# Designing an antibody Fv against a Salmoninae chemokine interleukin-8-like domain-containing protein

Target sequence: MKCVIKCYSFCLLFLTAFLMHRRQRCLCLKTRDRVNSSNIVQSTVHQRSAMCDHVEIVVKLKIPSKHICLNPDSKMGRRIQTKWNLKN

Starting Fv, numbered sequentially along each chain: VH: EVQLVESGGGVVQPGGSLRLSCAASGFTISDARMHWVRQAPGKGLEWVSVIGYDPEYKYYADSVKGRFSISRDDSKNSLYLQMNSLRTEDTALYYCAKLYSGDYDDDDDDGYYLDVWGQGTTVTVSS VL: QSVLTQPPSASGTPGQRVTISCSGSSSIDDDDYINWYQQLPGTAPKLLIYSNNKRPSGVPDRFSGSKSGTSASLAISGLQSEDEADYYCAARGIYPGIVFGGGTKLTVL

Folding the sequences together gives this model.
Amino acid sequence: MKCVIKCYSFCLLFLTAFLMHRRQRCLCLKTRDRVNSSNIVQSTVHQRSAMCDHVEIVVKLKIPSKHICLNPDSKMGRRIQTKWNLKN
Amino acid sequence: EVQLVESGGGVVQPGGSLRLSCAASGFTISDARMHWVRQAPGKGLEWVSVIGYDPEYKYYADSVKGRFSISRDDSKNSLYLQMNSLRTEDTALYYCAKLYSGDYDDDDDDGYYLDVWGQGTTVTVSS
Amino acid sequence: QSVLTQPPSASGTPGQRVTISCSGSSSIDDDDYINWYQQLPGTAPKLLIYSNNKRPSGVPDRFSGSKSGTSASLAISGLQSEDEADYYCAARGIYPGIVFGGGTKLTVL
């Protein structure tokens, strides 16, 4: 009885850890270090979370109209984060 | 003159550990993103790891993730690679390399290339 | 899961033009930059071409790079015996790694 209950609880802990690991998903697969800053119309900084263990920076470009990811550790990425943190 | 000098290579049995060092001169190591790249005997180049300007940003190739740890000591201007649980397939010449850290003058240059390489240090993992 | 494919070898005679291809249909798109590294026998790699088609200071203009869609090419005109080396293309990998091609051994006949 006690052994079966402990085994069940241990299996649940492993299953939940496994599911959390499988679900670690980040928005960005690749990053750029920079773009022409005058071509940026919007910037969004996503903080670290249980789903993604690093900061992600998504910028919207004017031309062509699309979203790209910036490396948060690049010179441009650090400047964007500083401005973001001051506003939020 | 910008230079990178690796050391700490050697012969180790499978399951063993080694710590590689890379001494940087001619630039401040925290002003650049630093990489480890390896080359197995008679084989091509394989990217291993990078540490960012902020040392919290550390990334690894899947083949070494969980076994290798990159680090930097700014007071010694040095980069390290701690290699644990070594396997025979980790046998290679290990290069320290600097990612370009200069100015970006136009949109045709993203600056993601290794502009300075060390001479490498040899790691042999054999029984 | 990025892969850059190069021919394993290439050859030419002095004075010829030789090209080395680099393709990565799932790894290279219009926004990617391709760099090229030269590795002379017994030496460390060195940067040869950056950002598709740019030459670092000290690299002769007989080395040129180009990129079209998912393919890139290194061209060596006026081939010389000292050009005998291994050549690697490379691109930005999955955040923020580097993917290298398998390398091409160039023999000058």

Nothing here has been measured: all structures and effects on binding are model predictions.

## Round 1

Q: Heavy-chain Gly102, in CDR-H3, has no steady contact with the target. What follows from mutating glycine 102 to asparagine?

A: Predicted binding is about the same, so the starting design remains the parent. Asn102 only grazes target Arg34. Heavy-chain Asp103 gains contact with target Lys75, while heavy-chain Tyr104 and Asp106 let go of Arg34, and these changes may cancel.

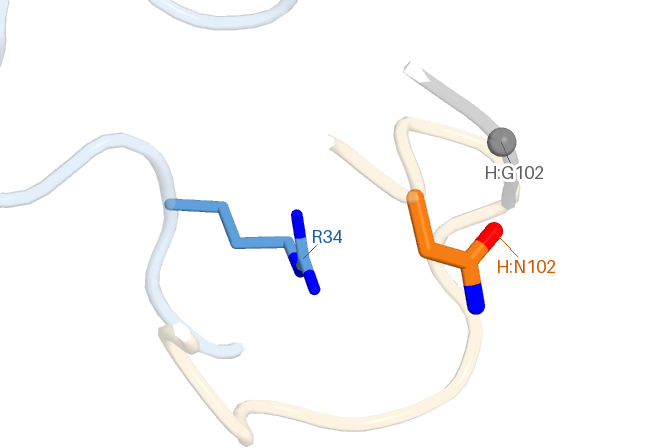
Heavy-chain glycine 102 to asparagine beside target Arg34, with the old side chain gray, the new one orange and target residues blue. Here and below, any dashes link polar atoms that lie close in one sampled model; only those that persist from model to model count as bonds in the text.

## Round 2

Q: Heavy-chain Tyr53 packs against target Asp73 and Arg78, with a backbone hydrogen bond to Asp73, and heavy-chain Tyr112 brushes target Asp33. Light-chain Tyr95 pairs backbones with target Leu29 and rests on His54. What if heavy-chain tyrosine 53 goes to tryptophan, heavy-chain tyrosine 112 to glycine and light-chain tyrosine 95 to phenylalanine?

A: The variant comes out far behind in the prediction and is dropped. It has no reliable placement on the target, so contacts cannot show which mutation matters.

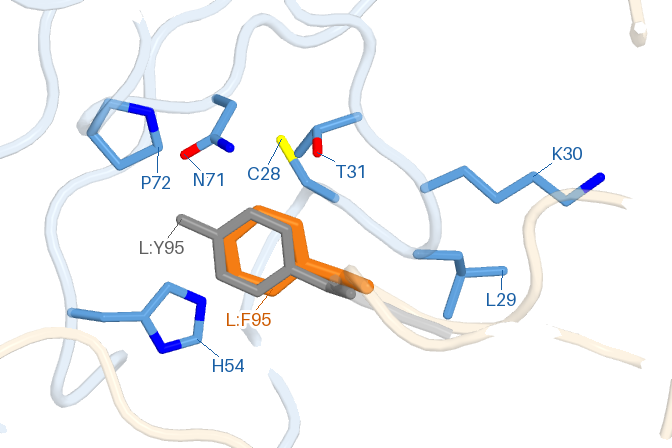
Light-chain tyrosine 95 to phenylalanine, with target Leu29, His54 and their neighbours.

## Round 3

Q: Heavy-chain Arg33 and light-chain Arg92 form salt bridges with target Asp33. Arg92 also packs and hydrogen-bonds with target Thr31, while light-chain Tyr33 skims target Arg32. How does the Fv fare with heavy-chain arginine 33 to leucine, light-chain tyrosine 33 to aspartate and light-chain arginine 92 to alanine?

A: Predicted binding is far weaker, and the parent stays. The model finds no dependable pose. Stripping target Asp33 of its positive partners is a plausible cause, though no mutation is tested alone.

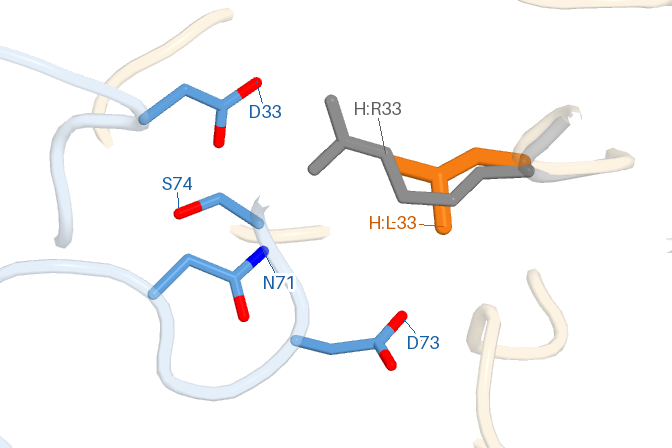
Heavy-chain arginine 33 to leucine, overlaid on the parent's pose near target Asp33, Asn71, Asp73 and Ser74.

## Round 4

Q: Heavy-chain Tyr53 lies against target Asp73 and Arg78. What does tyrosine 53 to serine do by itself?

A: It falls behind in the prediction and is discarded. The pose is too uncertain to read, but a small polar side chain may suit this spot poorly.

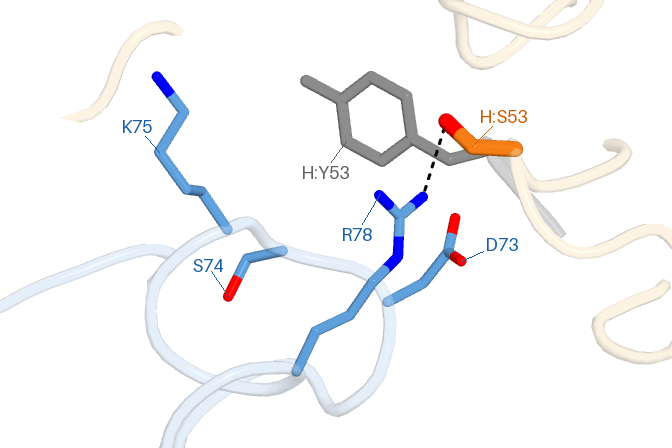
Heavy-chain tyrosine 53 to serine, with target Asp73, Ser74, Lys75 and Arg78.

## Round 5

Q: Heavy-chain Gly111, late in CDR-H3, makes no lasting target contact. What is the effect of glycine 111 to proline?

A: Predicted binding is stronger, and this becomes the parent. Pro111 hardly reaches target Asp33, and light-chain Arg92 stops packing on target Thr31, so contacts do not explain the gain. Proline restricts the backbone and may steady the long loop.

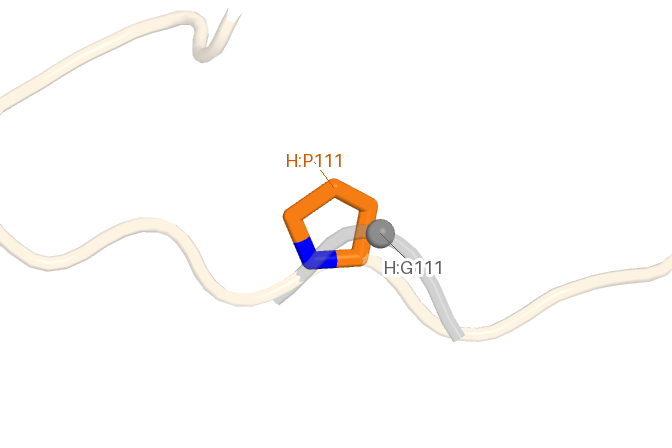
Heavy-chain glycine 111 to proline, with the earlier binder overlaid on the new pose and no target residue near enough to draw.

## Round 6

Q: Heavy-chain Arg33 pairs with target Asp33. In CDR-H2, Asp54 has a backbone hydrogen bond to target Asp73, and Glu56 now only grazes target Arg48. What comes of heavy-chain arginine 33 to glutamate, aspartate 54 to glutamate and glutamate 56 to lysine?

A: The prediction puts this variant far behind, and it is set aside. No trustworthy pose emerges. The charge reversals would set like charges against target Asp33 and Arg48, so repulsion is a reasonable suspect.

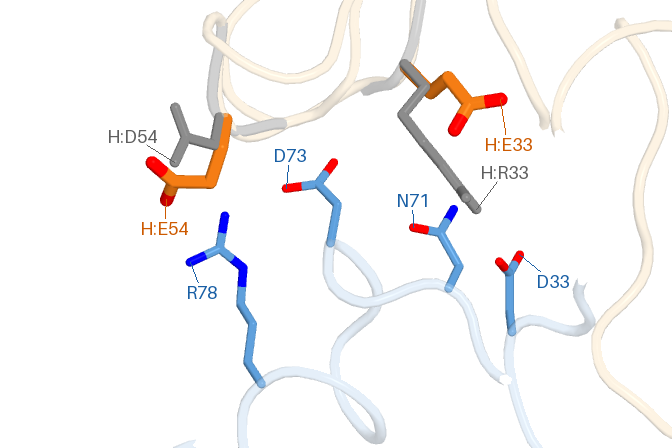
Heavy-chain arginine 33 to glutamate and aspartate 54 to glutamate, overlaid on the parent's pose near target Asp33, Asn71, Asp73 and Arg78.

## Round 7

Q: Heavy-chain Ser101 and Gly102 have no steady target contacts, and Asp107 has a backbone hydrogen bond to target Arg34. What happens with serine 101 to aspartate, glycine 102 to aspartate and aspartate 107 to glycine?

A: The variant comes out ahead in the prediction, and all three mutations carry forward. Asp101 forms a salt bridge with target Lys75, Asp102 forms one with target Arg34, and Gly107 pairs backbones with target Val35 and Asn36. Heavy-chain Asp105 also reaches target Lys75 and Arg79, though heavy-chain Asp110 loses its bridge to target Arg32. Better charge matching and a closer backbone fit may both contribute.

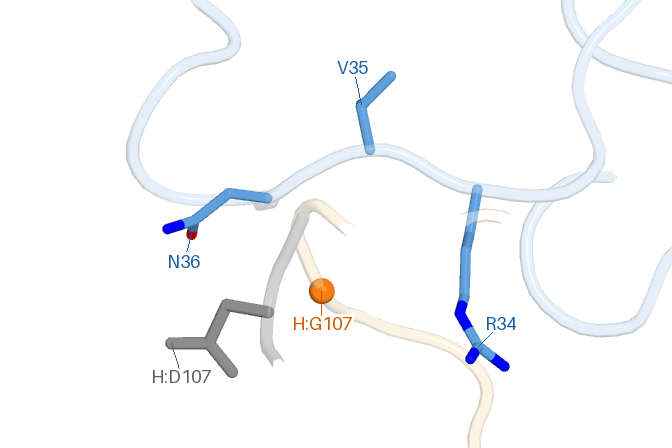
Heavy-chain aspartate 107 to glycine, with target Arg34, Val35 and Asn36.

## Round 8

Q: Heavy-chain Asp54 hydrogen-bonds to the like-charged target Asp73, and heavy-chain Asp109 holds target Arg34 by a salt bridge and a backbone hydrogen bond. Light-chain Ile94 brushes target Leu29 and Lys30. What about heavy-chain aspartate 54 to asparagine, heavy-chain aspartate 109 to tryptophan and light-chain isoleucine 94 to phenylalanine?

A: The prediction is essentially level, so the parent stands. Asn54 keeps its bond without the charge conflict, and Phe94 packs against Leu29 and Lys30. Trp109 keeps the backbone bond but gives up the salt bridge, perhaps offsetting those gains.

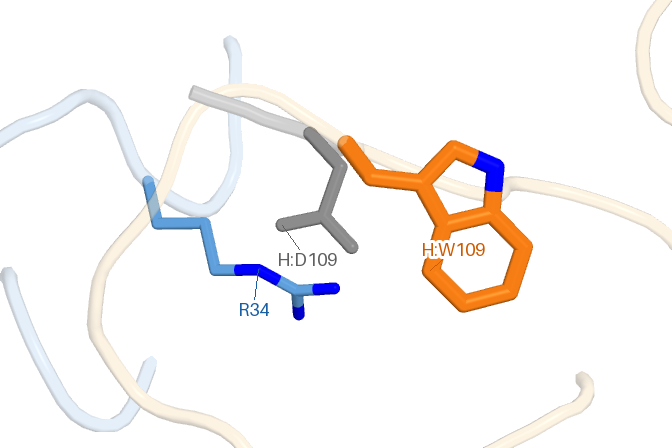
Heavy-chain aspartate 109 to tryptophan beside target Arg34.

## Round 9

Q: Heavy-chain Asp109 pairs with target Arg34, while heavy-chain Asp110 packs on target Arg32 and hydrogen-bonds to the backbone of target Asp33. Light-chain Gly93 skims target Lys30. Where do heavy-chain aspartate 109 to arginine, heavy-chain aspartate 110 to tyrosine and light-chain glycine 93 to aspartate lead?

A: Predicted binding is much weaker, and none is kept. Arg109 scarcely meets Arg34, Tyr110 packs on Asp33 and Arg34, and Asp93 has no steady partner. Heavy-chain Asp102 also loses its bridge to Arg34. A positive charge beside that arginine may unsettle the loop, although the other mutations could share the blame.

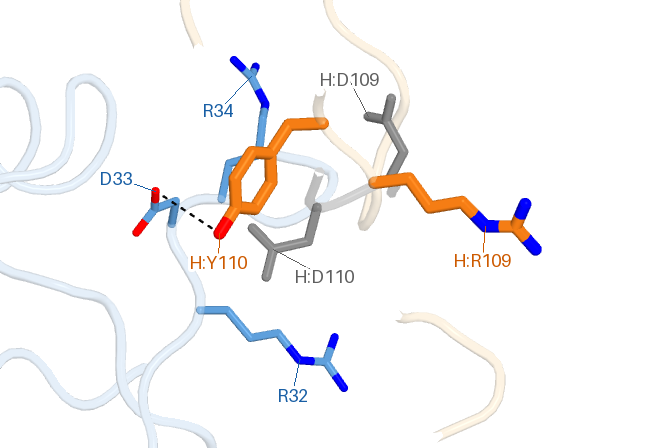
Heavy-chain aspartate 109 to arginine and aspartate 110 to tyrosine, with target Arg32, Asp33 and Arg34.

## Round 10

Q: Heavy-chain Tyr53 packs on target Asp73. It has a backbone hydrogen bond there, as heavy-chain Tyr104 does with target Arg34. Light-chain Pro96 grazes target Thr31 and Asn71. What results from heavy-chain tyrosine 53 to valine, heavy-chain tyrosine 104 to aspartate and light-chain proline 96 to alanine?

A: This combination comes out ahead in the prediction and becomes the parent. Val53 and Asp104 keep the backbone bonds, Ala96 still brushes Asn71, and CDR-H3 loses some contact with target Arg79. The contacts offer no clear explanation, though extra negative charge may suit this basic surface.

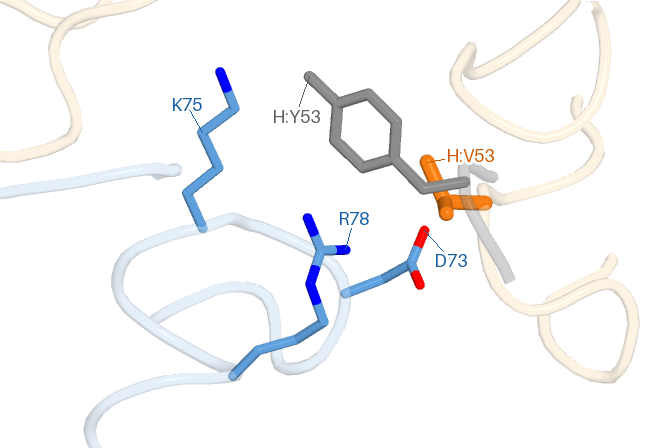
Heavy-chain tyrosine 53 to valine, with target Asp73, Lys75 and Arg78.

## Round 11

Q: Heavy-chain Gly107 pairs backbones with target Val35 and Asn36. What does glycine 107 to glutamate change?

A: Predicted binding is weaker, so glycine stays. Glu107 packs on target Arg34 and keeps the Asn36 bond but loses the one to Val35. Neighbouring contacts shift too, with heavy-chain Asp104 releasing Arg34. A side chain here probably hinders the close approach of the backbones.

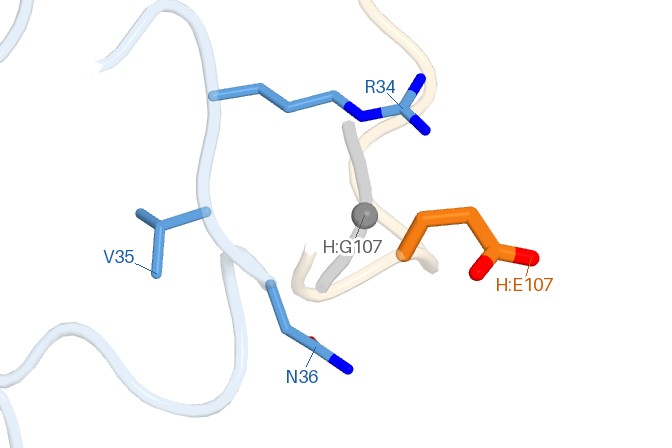
Heavy-chain glycine 107 to glutamate, with target Arg34, Val35 and Asn36.

## Round 12

Q: Heavy-chain Asp105 packs on target Lys75 and Arg79 and pairs with the latter. Heavy-chain Asp109 pairs with target Arg34, and heavy-chain Asp110 contacts target Arg32 and Asp33. How do aspartate 105 to glutamate, aspartate 109 to serine and aspartate 110 to glutamate fare together?

A: They land behind the parent in the prediction and are dropped. The glutamates preserve most contacts, while Ser109 trades the salt bridge for a hydrogen bond. Heavy-chain Gly107 loses its bond to target Asn36, suggesting a poorer fit of the loop.

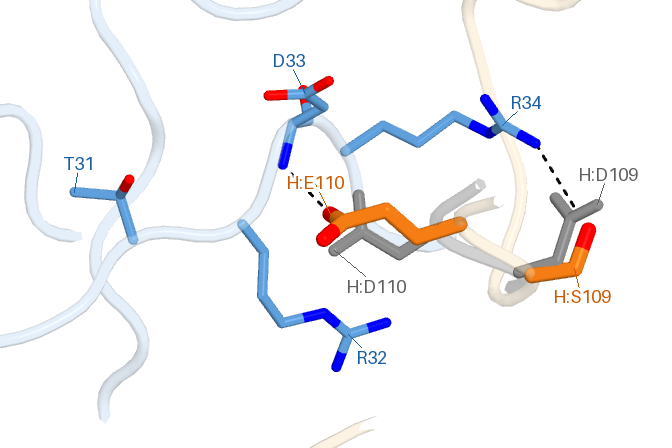
Heavy-chain aspartate 109 to serine and aspartate 110 to glutamate, with target Thr31, Arg32, Asp33 and Arg34.

## Round 13

Q: Backbone hydrogen bonds link heavy-chain Val53 to target Asp73, heavy-chain Gly107 to target Val35 and Asn36, and light-chain Tyr95 to target Leu29. Tyr95 also packs on target Leu29 and His54. What if heavy-chain valine 53 goes to asparagine, heavy-chain glycine 107 to aspartate and light-chain tyrosine 95 to aspartate?

A: Weaker predicted binding leaves the parent in place. Asn53 adds a hydrogen bond and packing with target Arg78, but Asp107 loses the Val35 bond, as glutamate did, and Asp95 hardly reaches Leu29. Those losses probably outweigh the gain.

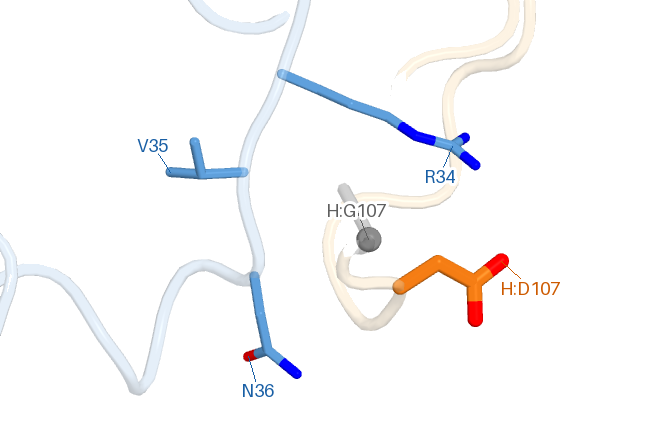
Heavy-chain glycine 107 to aspartate, with target Arg34, Val35 and Asn36.

## Round 14

Q: Light-chain Tyr95 rests on target Leu29 and His54 and bonds to the Leu29 backbone. What does tyrosine 95 to methionine do alone?

A: The prediction barely moves, and the parent is retained. Met95 loses the packing but keeps the backbone bond, which may matter more than the ring.

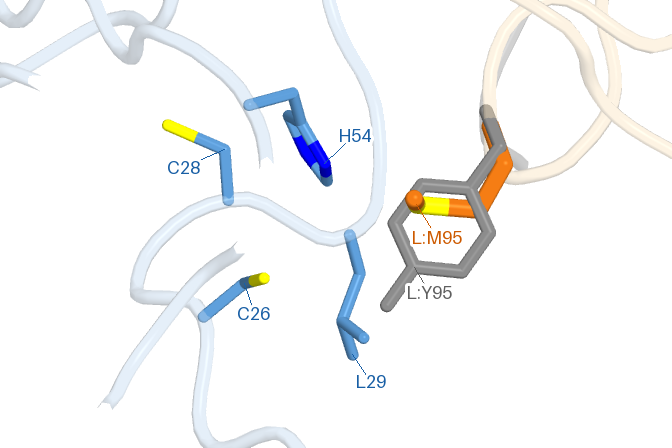
Light-chain tyrosine 95 to methionine, with target Cys26, Cys28, Leu29 and His54.

## Round 15

Q: Heavy-chain Asp105 lies against target Lys75 and Arg79, with a salt bridge to Arg79. What follows from aspartate 105 to isoleucine?

A: Predicted binding is about equal, so aspartate stays. Ile105 packs on target Lys75 and Met76, and heavy-chain Asp106 gains contact with target Asn36. Nonpolar packing may make up for the lost bridge.

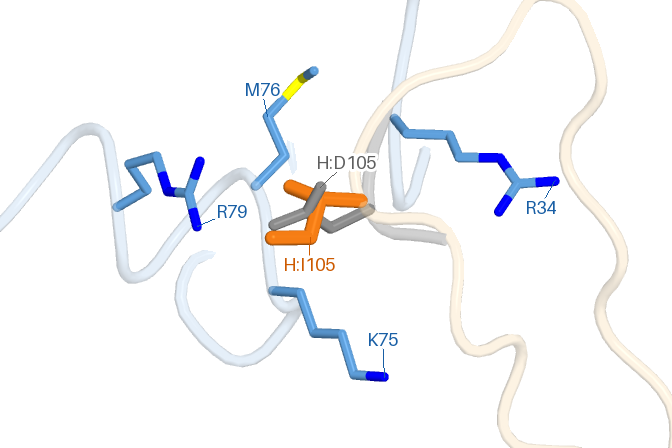
Heavy-chain aspartate 105 to isoleucine, with target Arg34, Lys75, Met76 and Arg79.

## Round 16

Q: Heavy-chain Asp110 packs on target Arg32 and bonds to the backbone of target Asp33, close to its like charge. What is the effect of aspartate 110 to leucine?

A: Variant and parent are roughly tied in the prediction, and the parent is kept. Leu110 packs on target Asp33 and Arg34 without the charge conflict, but the hydrogen bond goes, as do heavy-chain Asp109's bonds to Arg34. The changes seem to balance.

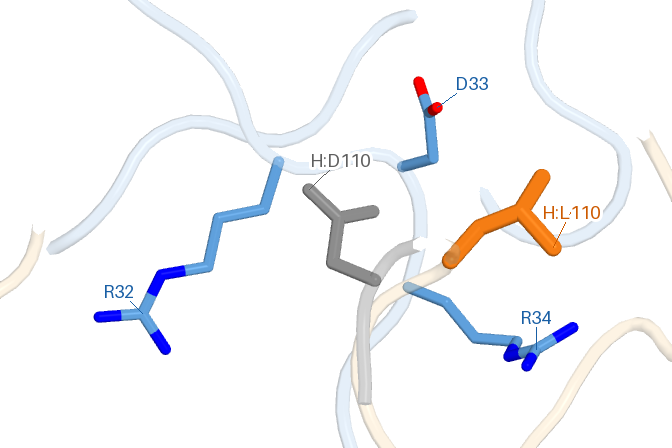
Heavy-chain aspartate 110 to leucine, with target Arg32, Asp33 and Arg34.

## What this target wants from a binder

The best design comes from round 10 and is far ahead of the start in the prediction, with a confidently modelled interface. It carries heavy-chain Val53, Asp101, Asp102, Asp104, Gly107 and Pro111, plus light-chain Ala96.

Final sequence: VH: EVQLVESGGGVVQPGGSLRLSCAASGFTISDARMHWVRQAPGKGLEWVSVIGVDPEYKYYADSVKGRFSISRDDSKNSLYLQMNSLRTEDTALYYCAKLYDDDDDDGDDDPYYLDVWGQGTTVTVSS VL: QSVLTQPPSASGTPGQRVTISCSGSSSIDDDDYINWYQQLPGTAPKLLIYSNNKRPSGVPDRFSGSKSGTSASLAISGLQSEDEADYYCAARGIYAGIVFGGGTKLTVL

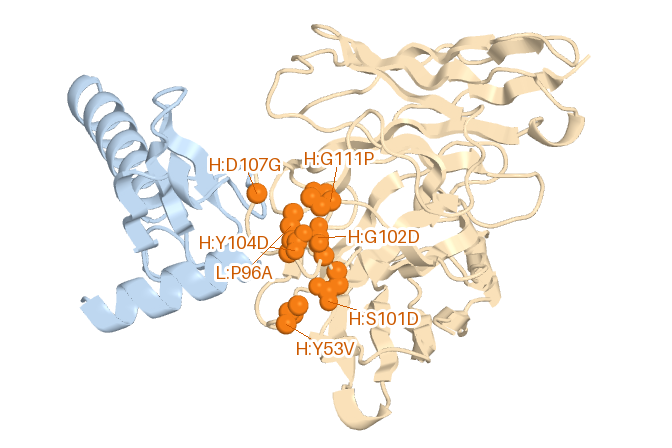
The final complex, with the target pale blue, the binder pale orange and side chains that differ from the start as orange spheres.

The predictions favor acidic side chains facing the target's basic surface. Heavy-chain Asp101 meets target Lys75, Asp102 and Asp109 meet target Arg34, and Glu56 meets target Arg48. Light-chain Asp31 and Asp32 meet target Lys66 and Lys30. Target Asp33 instead appears to need positive partners, supplied by heavy-chain Arg33 and light-chain Arg92.

They also favor a close backbone fit: glycine at heavy-chain 107 against target Val35 and Asn36, proline at heavy-chain 111, and a residue at light-chain 95, such as tyrosine or methionine, that keeps the bond to target Leu29. Heavy-chain Val53, Asp54 and Tyr57 cover target Asp73. Heavy-chain 105 and 110 each tolerate an aliphatic side chain without a predicted gain.

The predictions argue against serine at heavy-chain 53 and acidic side chains at heavy-chain 107. On the less certain evidence of combined mutations, they also disfavor removing the arginines around target Asp33, putting aspartate at light-chain 95, and placing positive charge against the target's arginines.